# A designed minibinder against a GIY-YIG nuclease family protein: the interface, residue by residue

The target was a GIY-YIG nuclease family protein from Paracoccaceae, possibly one domain of a longer chain. The binder was a 91-residue helical minibinder. All structures and binding effects described here were computed; none was measured in the laboratory.

Target sequence: MPETRRAMSAAYKTRKSDAGIYALRMGDALWVGSTPTLASIENRHGFTLRQGSHPNKALQQAWLAAGERFTFETLEHLDPDLSDLARARLLKERLAYWQEELDAPKV

Starting binder sequence: SEEEDQRRIERLLEELARADPENAEAYRQLRELFRELYELARRRRARGEPATEADRERIRRILRLYYRIFEDWDEVPELFDDLVDVGQALQ

Backbone model:
């Protein structure tokens, strides 16, 4: 079901792939995430944190503790020509790699 | 345009309701909330009025419903980005 919903969403916008792995820094803490949409994920985090409604409550609290700010860095771009299934699989694998490499929690 | 974005969101949510009937009521609620949010954005813009706390609470309700339907907020990122766009237009 998630794959079907993801395919419908991608077709709905006819978007080029911009998938990858990124980090948010909040004070001394580093958080790692994956996304099919690197170009928009920073704005998505900023918006939801400002609403007080981020799905990750620990991240919401870390943001508040850091003075309501974060910095954003792209760690890795995935191949834009991957199929939807391969992209989803690789995002999981590369997220796990970077989480271990940086000893960082998942966003 | 904003009207094109609204039509695309409503169409997407209708398709999702058919493909995922287990969540059909939730998709209907989400579609209604998006429609109301776009109408508010147009009304605020037409009158030069700033967003209210009620508008922000409506955005929060959409977010909570979104998170209940989708296991990962990146599952349907295009829908989420449209929420961000219209929510920012209100503010």
């Amino acid at each position: 079901m998630p794959e079907t919903r993801r395919a419908m969403s991608a077709a709905y916008k006819t978007r080029k792939s911009d998938a990858g792995i990124y980090a948010l820094r909040m004070g001394d803490a580093l958080w790692v995430g994956s996304t099919p949409t690197l170009a928009s994920i920073e704005n998505r985090h900023g918006f939801t944190l400002r609403q007080g409604s981020h799905p990750n409550k620990a991240l919401q609290q870390a943001w508040l503790a850091a003075g309501e700010r974060f910095t954003f860095e792209t760690l890795e771009h995935l191949d834009p020509d991957l199929s939807d299934l391969a992209r989803a699989r690789l995002l999981k694998e590369r997220l796990a790699y970077w989480q271990e490499e940086l000893d960082a929690p998942k966003v | 345009s904003e009207e094109e974005d609204q039509r695309r969101i409503e169409r997407l949510l209708e398709e999702l309701a058919r493909a995922d009937p287990e969540n059909a009521e939730a998709y209907r609620q989400l579609r209604e909330l998006f429609r109301e949010l776009y109408e508010l954005a147009r009304r605020r813009r037409a009158r030069g009025e700033p967003a209210t706390e009620a508008d922000r609470e409506r955005i929060r309700r959409i977010l909570r419903l979104y998170y209940r339907i989708f296991e990962d907020w990146d599952e349907v990122p295009e829908l989420f980005d449209d929420l961000v766009d219209v929510g920012q237009a209100l503010q």

In the modelled complex, the binder's helix 1 lay against target residues Arg5, Met8 and Tyr12, largely through Leu12 and Leu16. Its helix 3 covered target Phe47, Gln51, Ser53 and Pro55 with Ile59, Leu63 and Tyr67. The loop that followed carried Trp73, which sat on target Ile41, Arg44 and His45, and two acids, Asp74 and Glu75, paired with target Arg44 and Arg5. Helix 4 added Asp81 and Asp82, paired with target Arg44 and Lys13, and Val84, which rested on Arg44 and Phe47. The target surface was thus a nonpolar strip edged with basic residues. In each round below, changes were made to the parent sequence, meaning the best design up to that point.

1. The first round combined R8L, F70L and E75D, and the set was predicted to destabilize the complex strongly, so the parent sequence stayed as it was. Leu8 still touched target Tyr12, but Leu70 lost the contact Phe70 had made with target Arg5. Asp75 held neither target Pro2 nor the salt bridge to Arg5. Aspartate is one carbon shorter than glutamate, which may be why that pairing failed.

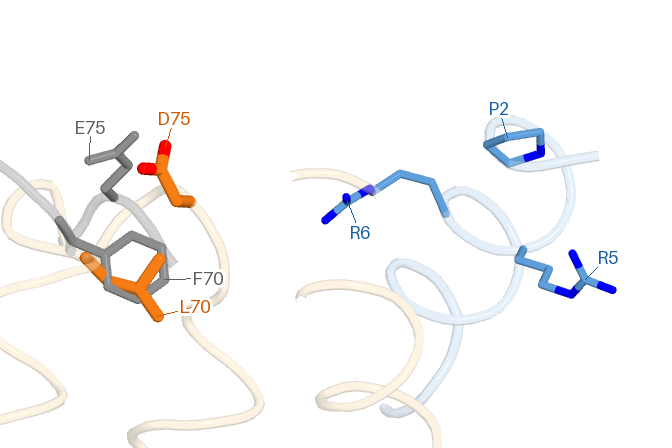
Close-up of E75D and F70L near target Pro2, Arg5 and Arg6, with the old side chains in gray, the new ones in orange and the target's residues in blue. These views use one predicted model apiece and draw its polar contacts as dashes; the discussion ignores those that don't recur across predictions.

2. F70H and D74E were tried together and were predicted to diminish binding by a large margin; the parent sequence was retained. His70 formed a hydrogen bond to target Arg5 where Phe70 had packed. Glu74 lay against target Pro36 and gave up the salt bridge Asp74 had made with target Arg44. Glutamate has the same charge but a longer side chain, so length probably matters at position 74.

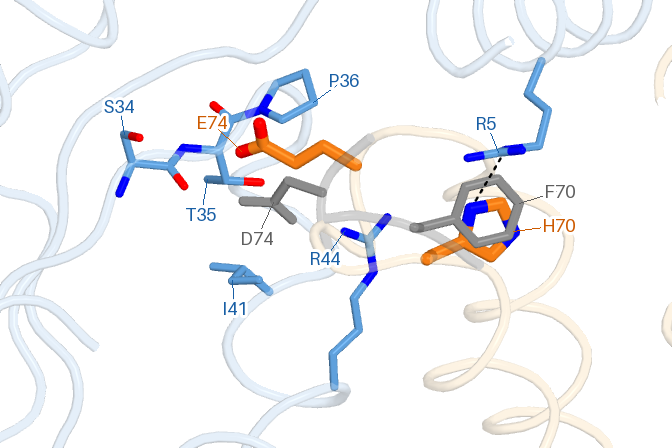
Close-up of D74E and F70H, with target Arg5, Ser34, Thr35, Pro36, Ile41 and Arg44.

3. With I59A and D74N, the complex was predicted to be greatly destabilized, and neither change was kept. Ala59 hardly reached target Phe47, whereas Ile59 had covered both Phe47 and Gln51. Asn74 kept a hydrogen bond to target Arg44 but, being uncharged, could not form the salt bridge. Either loss may have contributed, and the round does not separate them.

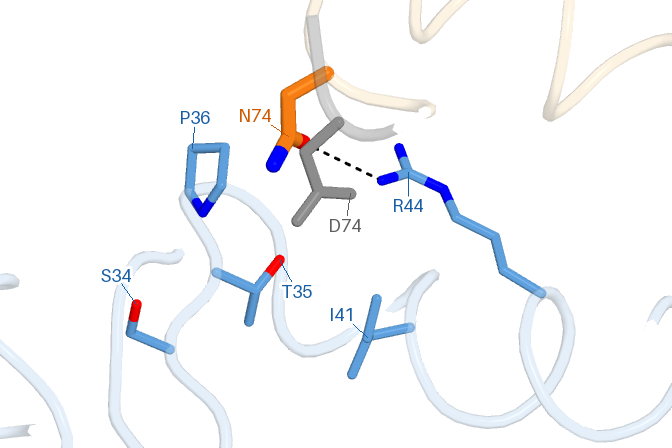
Close-up of D74N, with target Ser34, Thr35, Pro36, Ile41 and Arg44.

4. Y67F, W73P and F80M together were predicted to leave binding essentially unchanged, and the parent sequence was not replaced. Phe67 lost the hydrogen bond to the backbone of target Ser53 but still lay on Pro55 and also met Thr48. Pro73 kept target Arg44 and His45 but not Ile41 or Pro55, while Met80 held the same contacts as Phe80. The contacts do not explain why the losses cost so little; opposing effects may have cancelled.

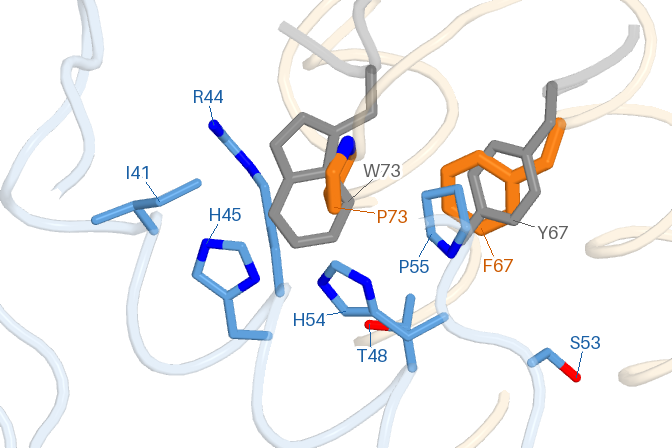
Close-up of W73P and Y67F, with target Ile41, Arg44, His45, Thr48, Ser53, His54 and Pro55.

5. The next set, I9S, V84G and Q88L, was predicted to diminish binding severely, leaving the parent sequence in place. Val84 had covered target Arg44 and Phe47, and Gln88 had touched Phe47 and hydrogen-bonded to Asn43; Ile9 had only grazed Tyr12. The model gave no reliable placement for the variant, so its new contacts cannot be read. Glycine has no side chain to replace valine's nonpolar surface, a plausible part of the loss.

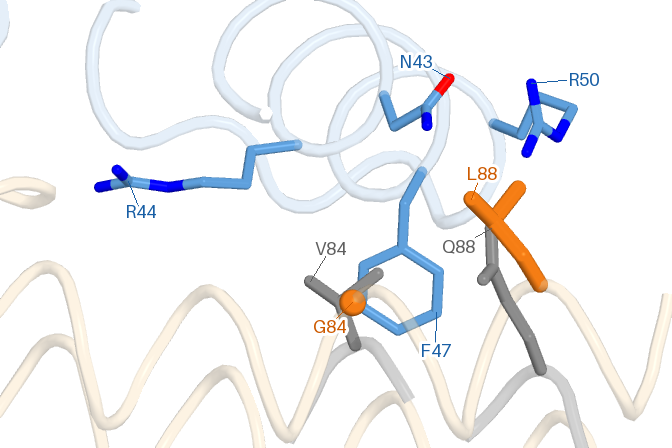
Close-up of Q88L and V84G, with target Asn43, Arg44, Phe47 and Arg50.

6. R8T, L16E and D20S were predicted to destabilize the complex heavily, and the parent sequence went forward unaltered. None of the three new side chains held a steady target contact. Gone were Arg8 on target Tyr12, Leu16 on Arg5 and Met8, and the Asp20 salt bridge with Arg5. The whole binder also shifted on the target. Putting a charged glutamate in place of a nonpolar leucine beside Met8 was probably unfavorable.

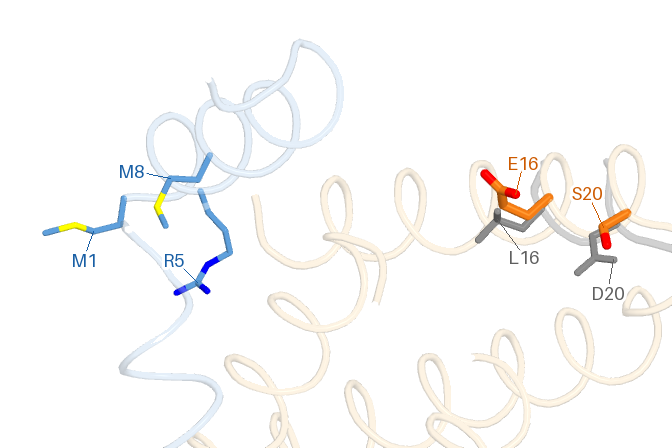
Close-up of L16E and D20S, with target Met1, Arg5 and Met8.

7. Y67F returned in this round alongside V76I and E78Y, and the trio was predicted to boost binding; it became the new parent sequence. Phe67 still lay on target Pro55. Ile76 exchanged Val76's contact with target Arg5 for one with Tyr12 and stayed on Ser9. Tyr78 left Ser9 and Tyr12, covered Lys13, Arg15 and Thr37, and hydrogen-bonded to the backbone of Lys16. Isoleucine's extra nonpolar surface may have helped near Tyr12, but the gain belongs to the set.

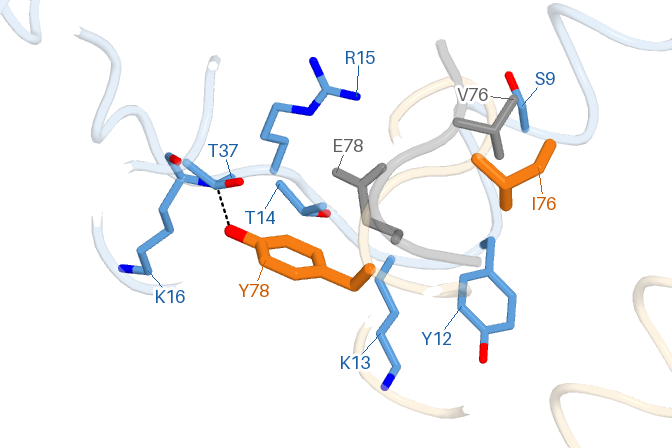
Close-up of E78Y and V76I, with target Ser9, Tyr12, Lys13, Thr14, Arg15, Lys16 and Thr37.

8. L16M, L63F and D81E, made on this new parent, were predicted to diminish binding greatly and were dropped. Before the change, Leu16 met target Arg5 and Met8, Leu63 lay across Phe47, Gln51 and Ser53, and Asp81 bonded to Ser40 and Arg44. No trustworthy pose emerged for the variant. Phenylalanine is bulkier than leucine and may have fitted poorly at position 63, though the other two changes could be responsible.

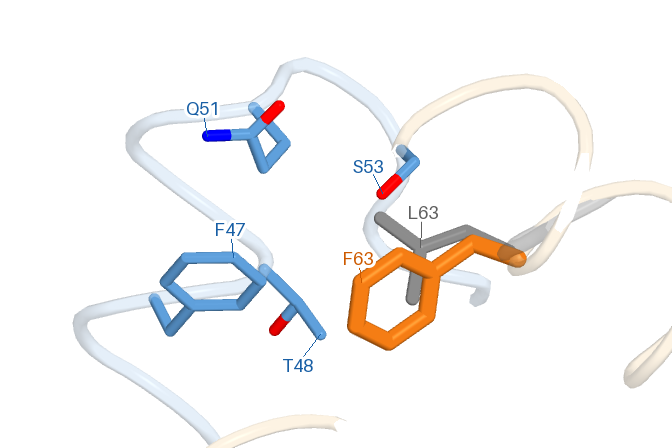
Close-up of L63F, with target Phe47, Thr48, Gln51 and Ser53.

9. L16R and F67S were predicted to be strongly destabilizing as a pair, and the parent sequence was kept. They replaced a leucine resting on target Arg5 and Met8 and a phenylalanine resting on Pro55. Here too the variant's position was uncertain, so new contacts cannot be assigned. An arginine at position 16 would bring positive charge toward target Arg5, a likely source of repulsion.

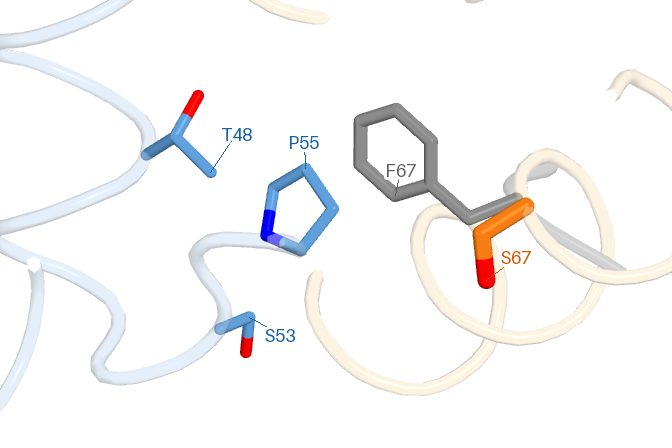
Close-up of F67S, the variant laid onto the earlier design's pose, with target Thr48, Ser53 and Pro55.

10. I9M, F67Q and V84L were predicted to weaken the complex by a wide margin; nothing was carried forward. In the parent, Ile9 touched target Tyr12, Phe67 touched Pro55 and Val84 touched Phe47. The modelled variant was too uncertain to show what took their place. Glutamine is polar and lacks phenylalanine's aromatic ring, so it was probably a poor substitute against Pro55.

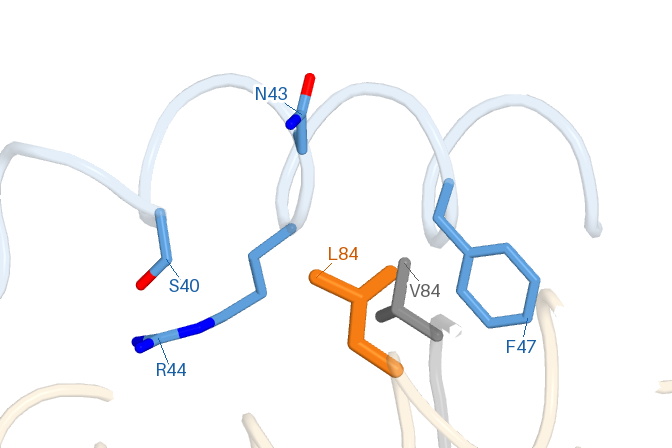
Close-up of V84L, with target Ser40, Asn43, Arg44 and Phe47.

11. I9L, F70Y and E75D were predicted to diminish binding by a large amount, and the parent sequence stood. Leu9 still met target Tyr12, and Tyr70 still met Arg5. Asp75, however, paired with target Arg6 instead of Arg5. Elsewhere, Asp74 lost its salt bridge with target Arg44, and Tyr27 its hydrogen bond to Arg5. The shorter acid at position 75 may have pulled the charge pairing out of register.

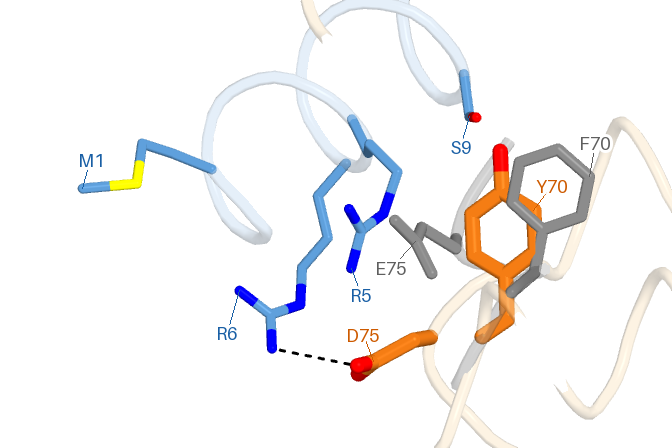
Close-up of E75D and F70Y, with target Met1, Arg5, Arg6 and Ser9.

12. D20N and Y78D produced no appreciable predicted change in binding, and the parent sequence was retained. Asn20 gave up a salt bridge with target Arg5 and settled on Met1. Asp78 lost Thr37 and the bond to the backbone of Lys16, yet kept Lys13 and Arg15, met Tyr12 and formed a salt bridge with Arg15. That new charge pairing may have offset the loss of aromatic surface.

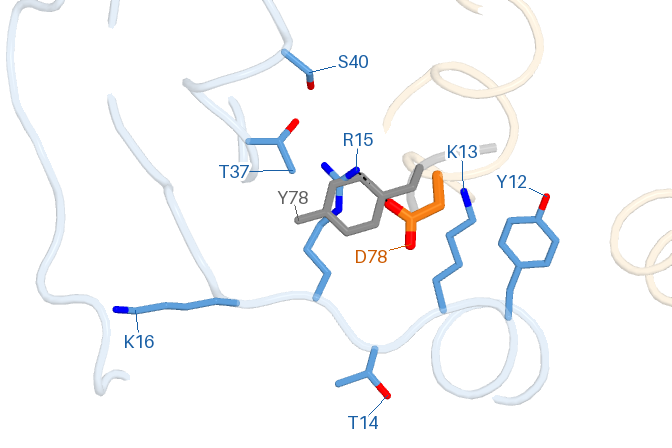
Close-up of Y78D, with target Tyr12, Lys13, Thr14, Arg15, Lys16, Thr37 and Ser40.

13. R8K, A19Y and I69Q were predicted to be severely destabilizing together, and none was adopted. Lys8 only grazed target Tyr12, where Arg8 had covered Tyr12 and Lys13 and bonded to Tyr12's backbone. Tyr19 moved from Ala19's contact with target Thr4 to Met8. The backbone hydrogen bond from residue 69 to Arg5 disappeared, as did the contacts of Ile9, Ile76 and Leu79 with Tyr12. The much larger tyrosine at position 19 may have disturbed the fit of helix 1.

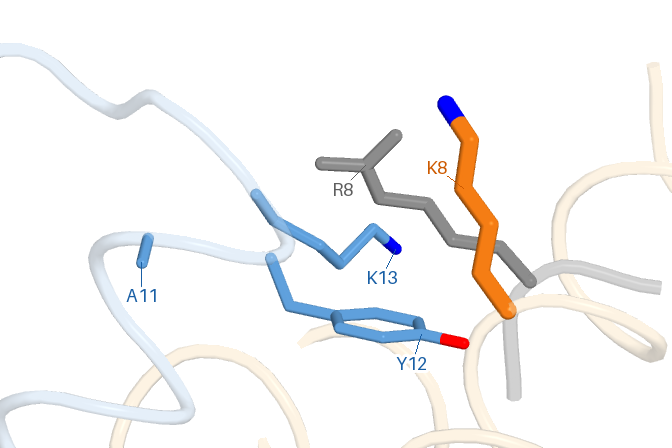
Close-up of R8K, with target Ala11, Tyr12 and Lys13.

14. For I9L, Y78V and G87V, the prediction was a large drop in binding, so the parent sequence remained. Leu9 had no steady target contact. Val78 touched target Ser9 and Lys13 but no longer Arg15 or Thr37. Val87 gained a contact with Phe47, which did not rescue the set. Valine offers neither tyrosine's broad aromatic face nor a charge for the basic loop, which may account for part of the drop.

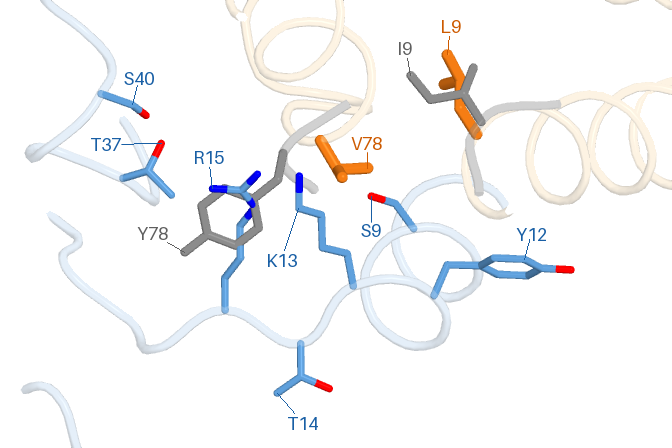
Close-up of Y78V and I9L, with target Ser9, Tyr12, Lys13, Thr14, Arg15, Thr37 and Ser40.

15. V84I and Q91E were predicted to stabilize the complex, and both entered the parent sequence. Val84 had met only target Phe47; Ile84 also reached Asn43 and Arg44. Gln91, near the end of the chain, had made no steady contact, whereas Glu91 lay on Phe47, hydrogen-bonded to Gln51 and formed a salt bridge with Arg50. The attraction between opposite charges at position 91 probably helped, although the two changes were not tested apart.

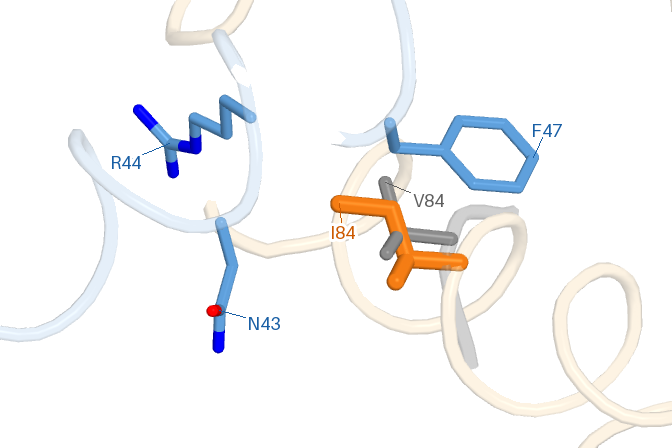
Close-up of V84I, with target Asn43, Arg44 and Phe47.

16. R8L, Y27H and E91K were predicted to destabilize the complex, plainly though not drastically, and the parent sequence was unchanged. Leu8 kept target Tyr12 but lost Lys13, and His27 lost Tyr27's hydrogen bond to Arg5. Lys91 gave up all of Glu91's contacts and sat near Arg50. Two positive charges there would be expected to repel, a likely contributor to the loss.

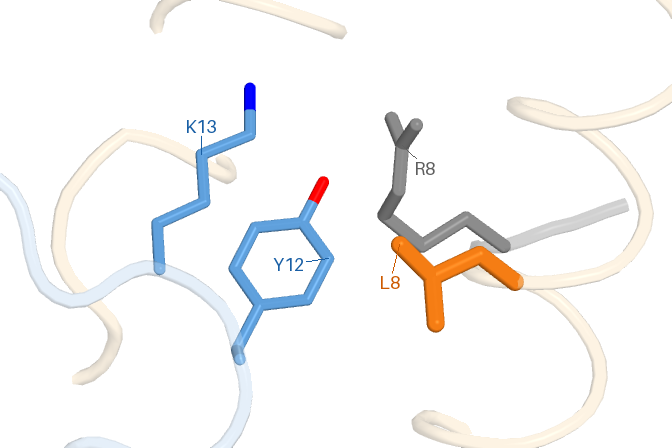
Close-up of R8L, with target Tyr12 and Lys13.

17. W73P, Y78E and Q88E were predicted to diminish binding heavily, and the parent sequence was not altered. Pro73 kept only target Arg44 of the four residues Trp73 had covered: Ile41, Arg44, His45 and His54. Glu78 barely reached Tyr12 and Thr14, losing Lys13, Arg15 and Thr37. Glu88 gained a salt bridge with Arg50 in place of its contact with Phe47. The much smaller proline probably left nonpolar surface uncovered.

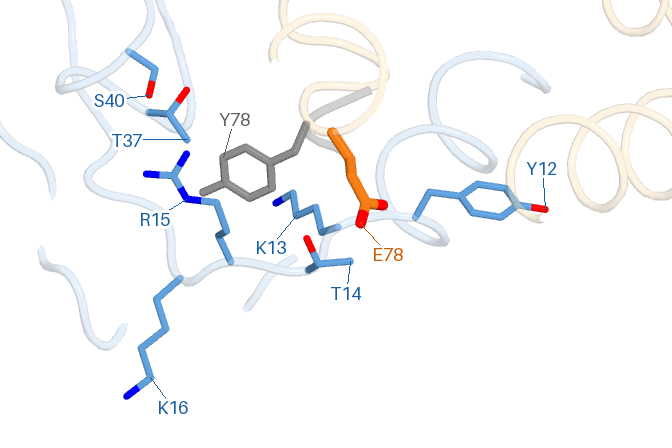
Close-up of Y78E, with target Tyr12, Lys13, Thr14, Arg15, Lys16, Thr37 and Ser40.

The best design overall was the parent sequence formed in round 15. It differed from the start by Y67F, V76I, E78Y, V84I and Q91E, and was predicted to bind far better than the starting design.

Final binder sequence: SEEEDQRRIERLLEELARADPENAEAYRQLRELFRELYELARRRRARGEPATEADRERIRRILRLYFRIFEDWDEIPYLFDDLIDVGQALE

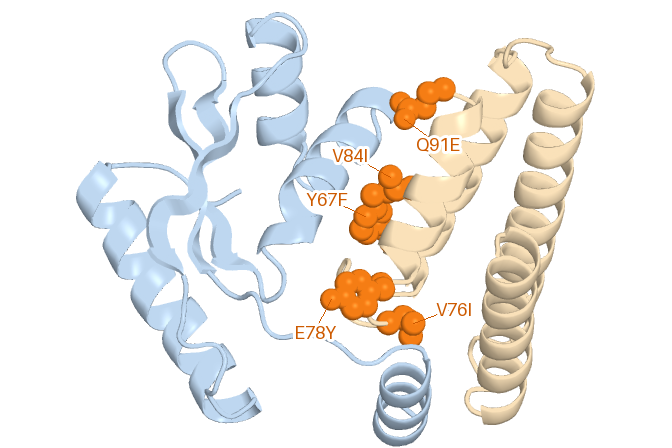
The whole final complex, with the target in pale blue, the binder in pale orange and the side chains that differ from the start shown as orange spheres.

What this target appears to want is a nonpolar core with well-placed acids around it. For the core, the predictions favor leucine at binder position 16, against target Arg5 and Met8, and isoleucine at 9 and 76, near Tyr12. Every replacement tried at 9 or 16 belonged to a losing set. Against target Phe47, they favor isoleucine at 59 and 84 and leucine at 63. Phenylalanine serves at 67, beside Pro55, while the polar serine and glutamine appeared only in losing sets.

Around this core, target Arg5, Lys13, Arg44 and Arg50 call for acids of the right length: aspartate at 74, 81 and 82, and glutamate at 75 and 91. Swapping aspartate and glutamate at 74, 75 or 81 always accompanied a large predicted loss, though never as a lone change. Position 78 is less settled: tyrosine was in a favorable set and aspartate in a neutral one, while valine and glutamate were in losing sets. Tryptophan at 73 covers the most surface, yet proline there was once tolerated.

The predictions advise against charge at position 16, lost nonpolar bulk at 59 or 84, and positive charge beside target Arg50. Because nearly every round mixed several changes, these preferences are best read as guides to be tested one residue at a time.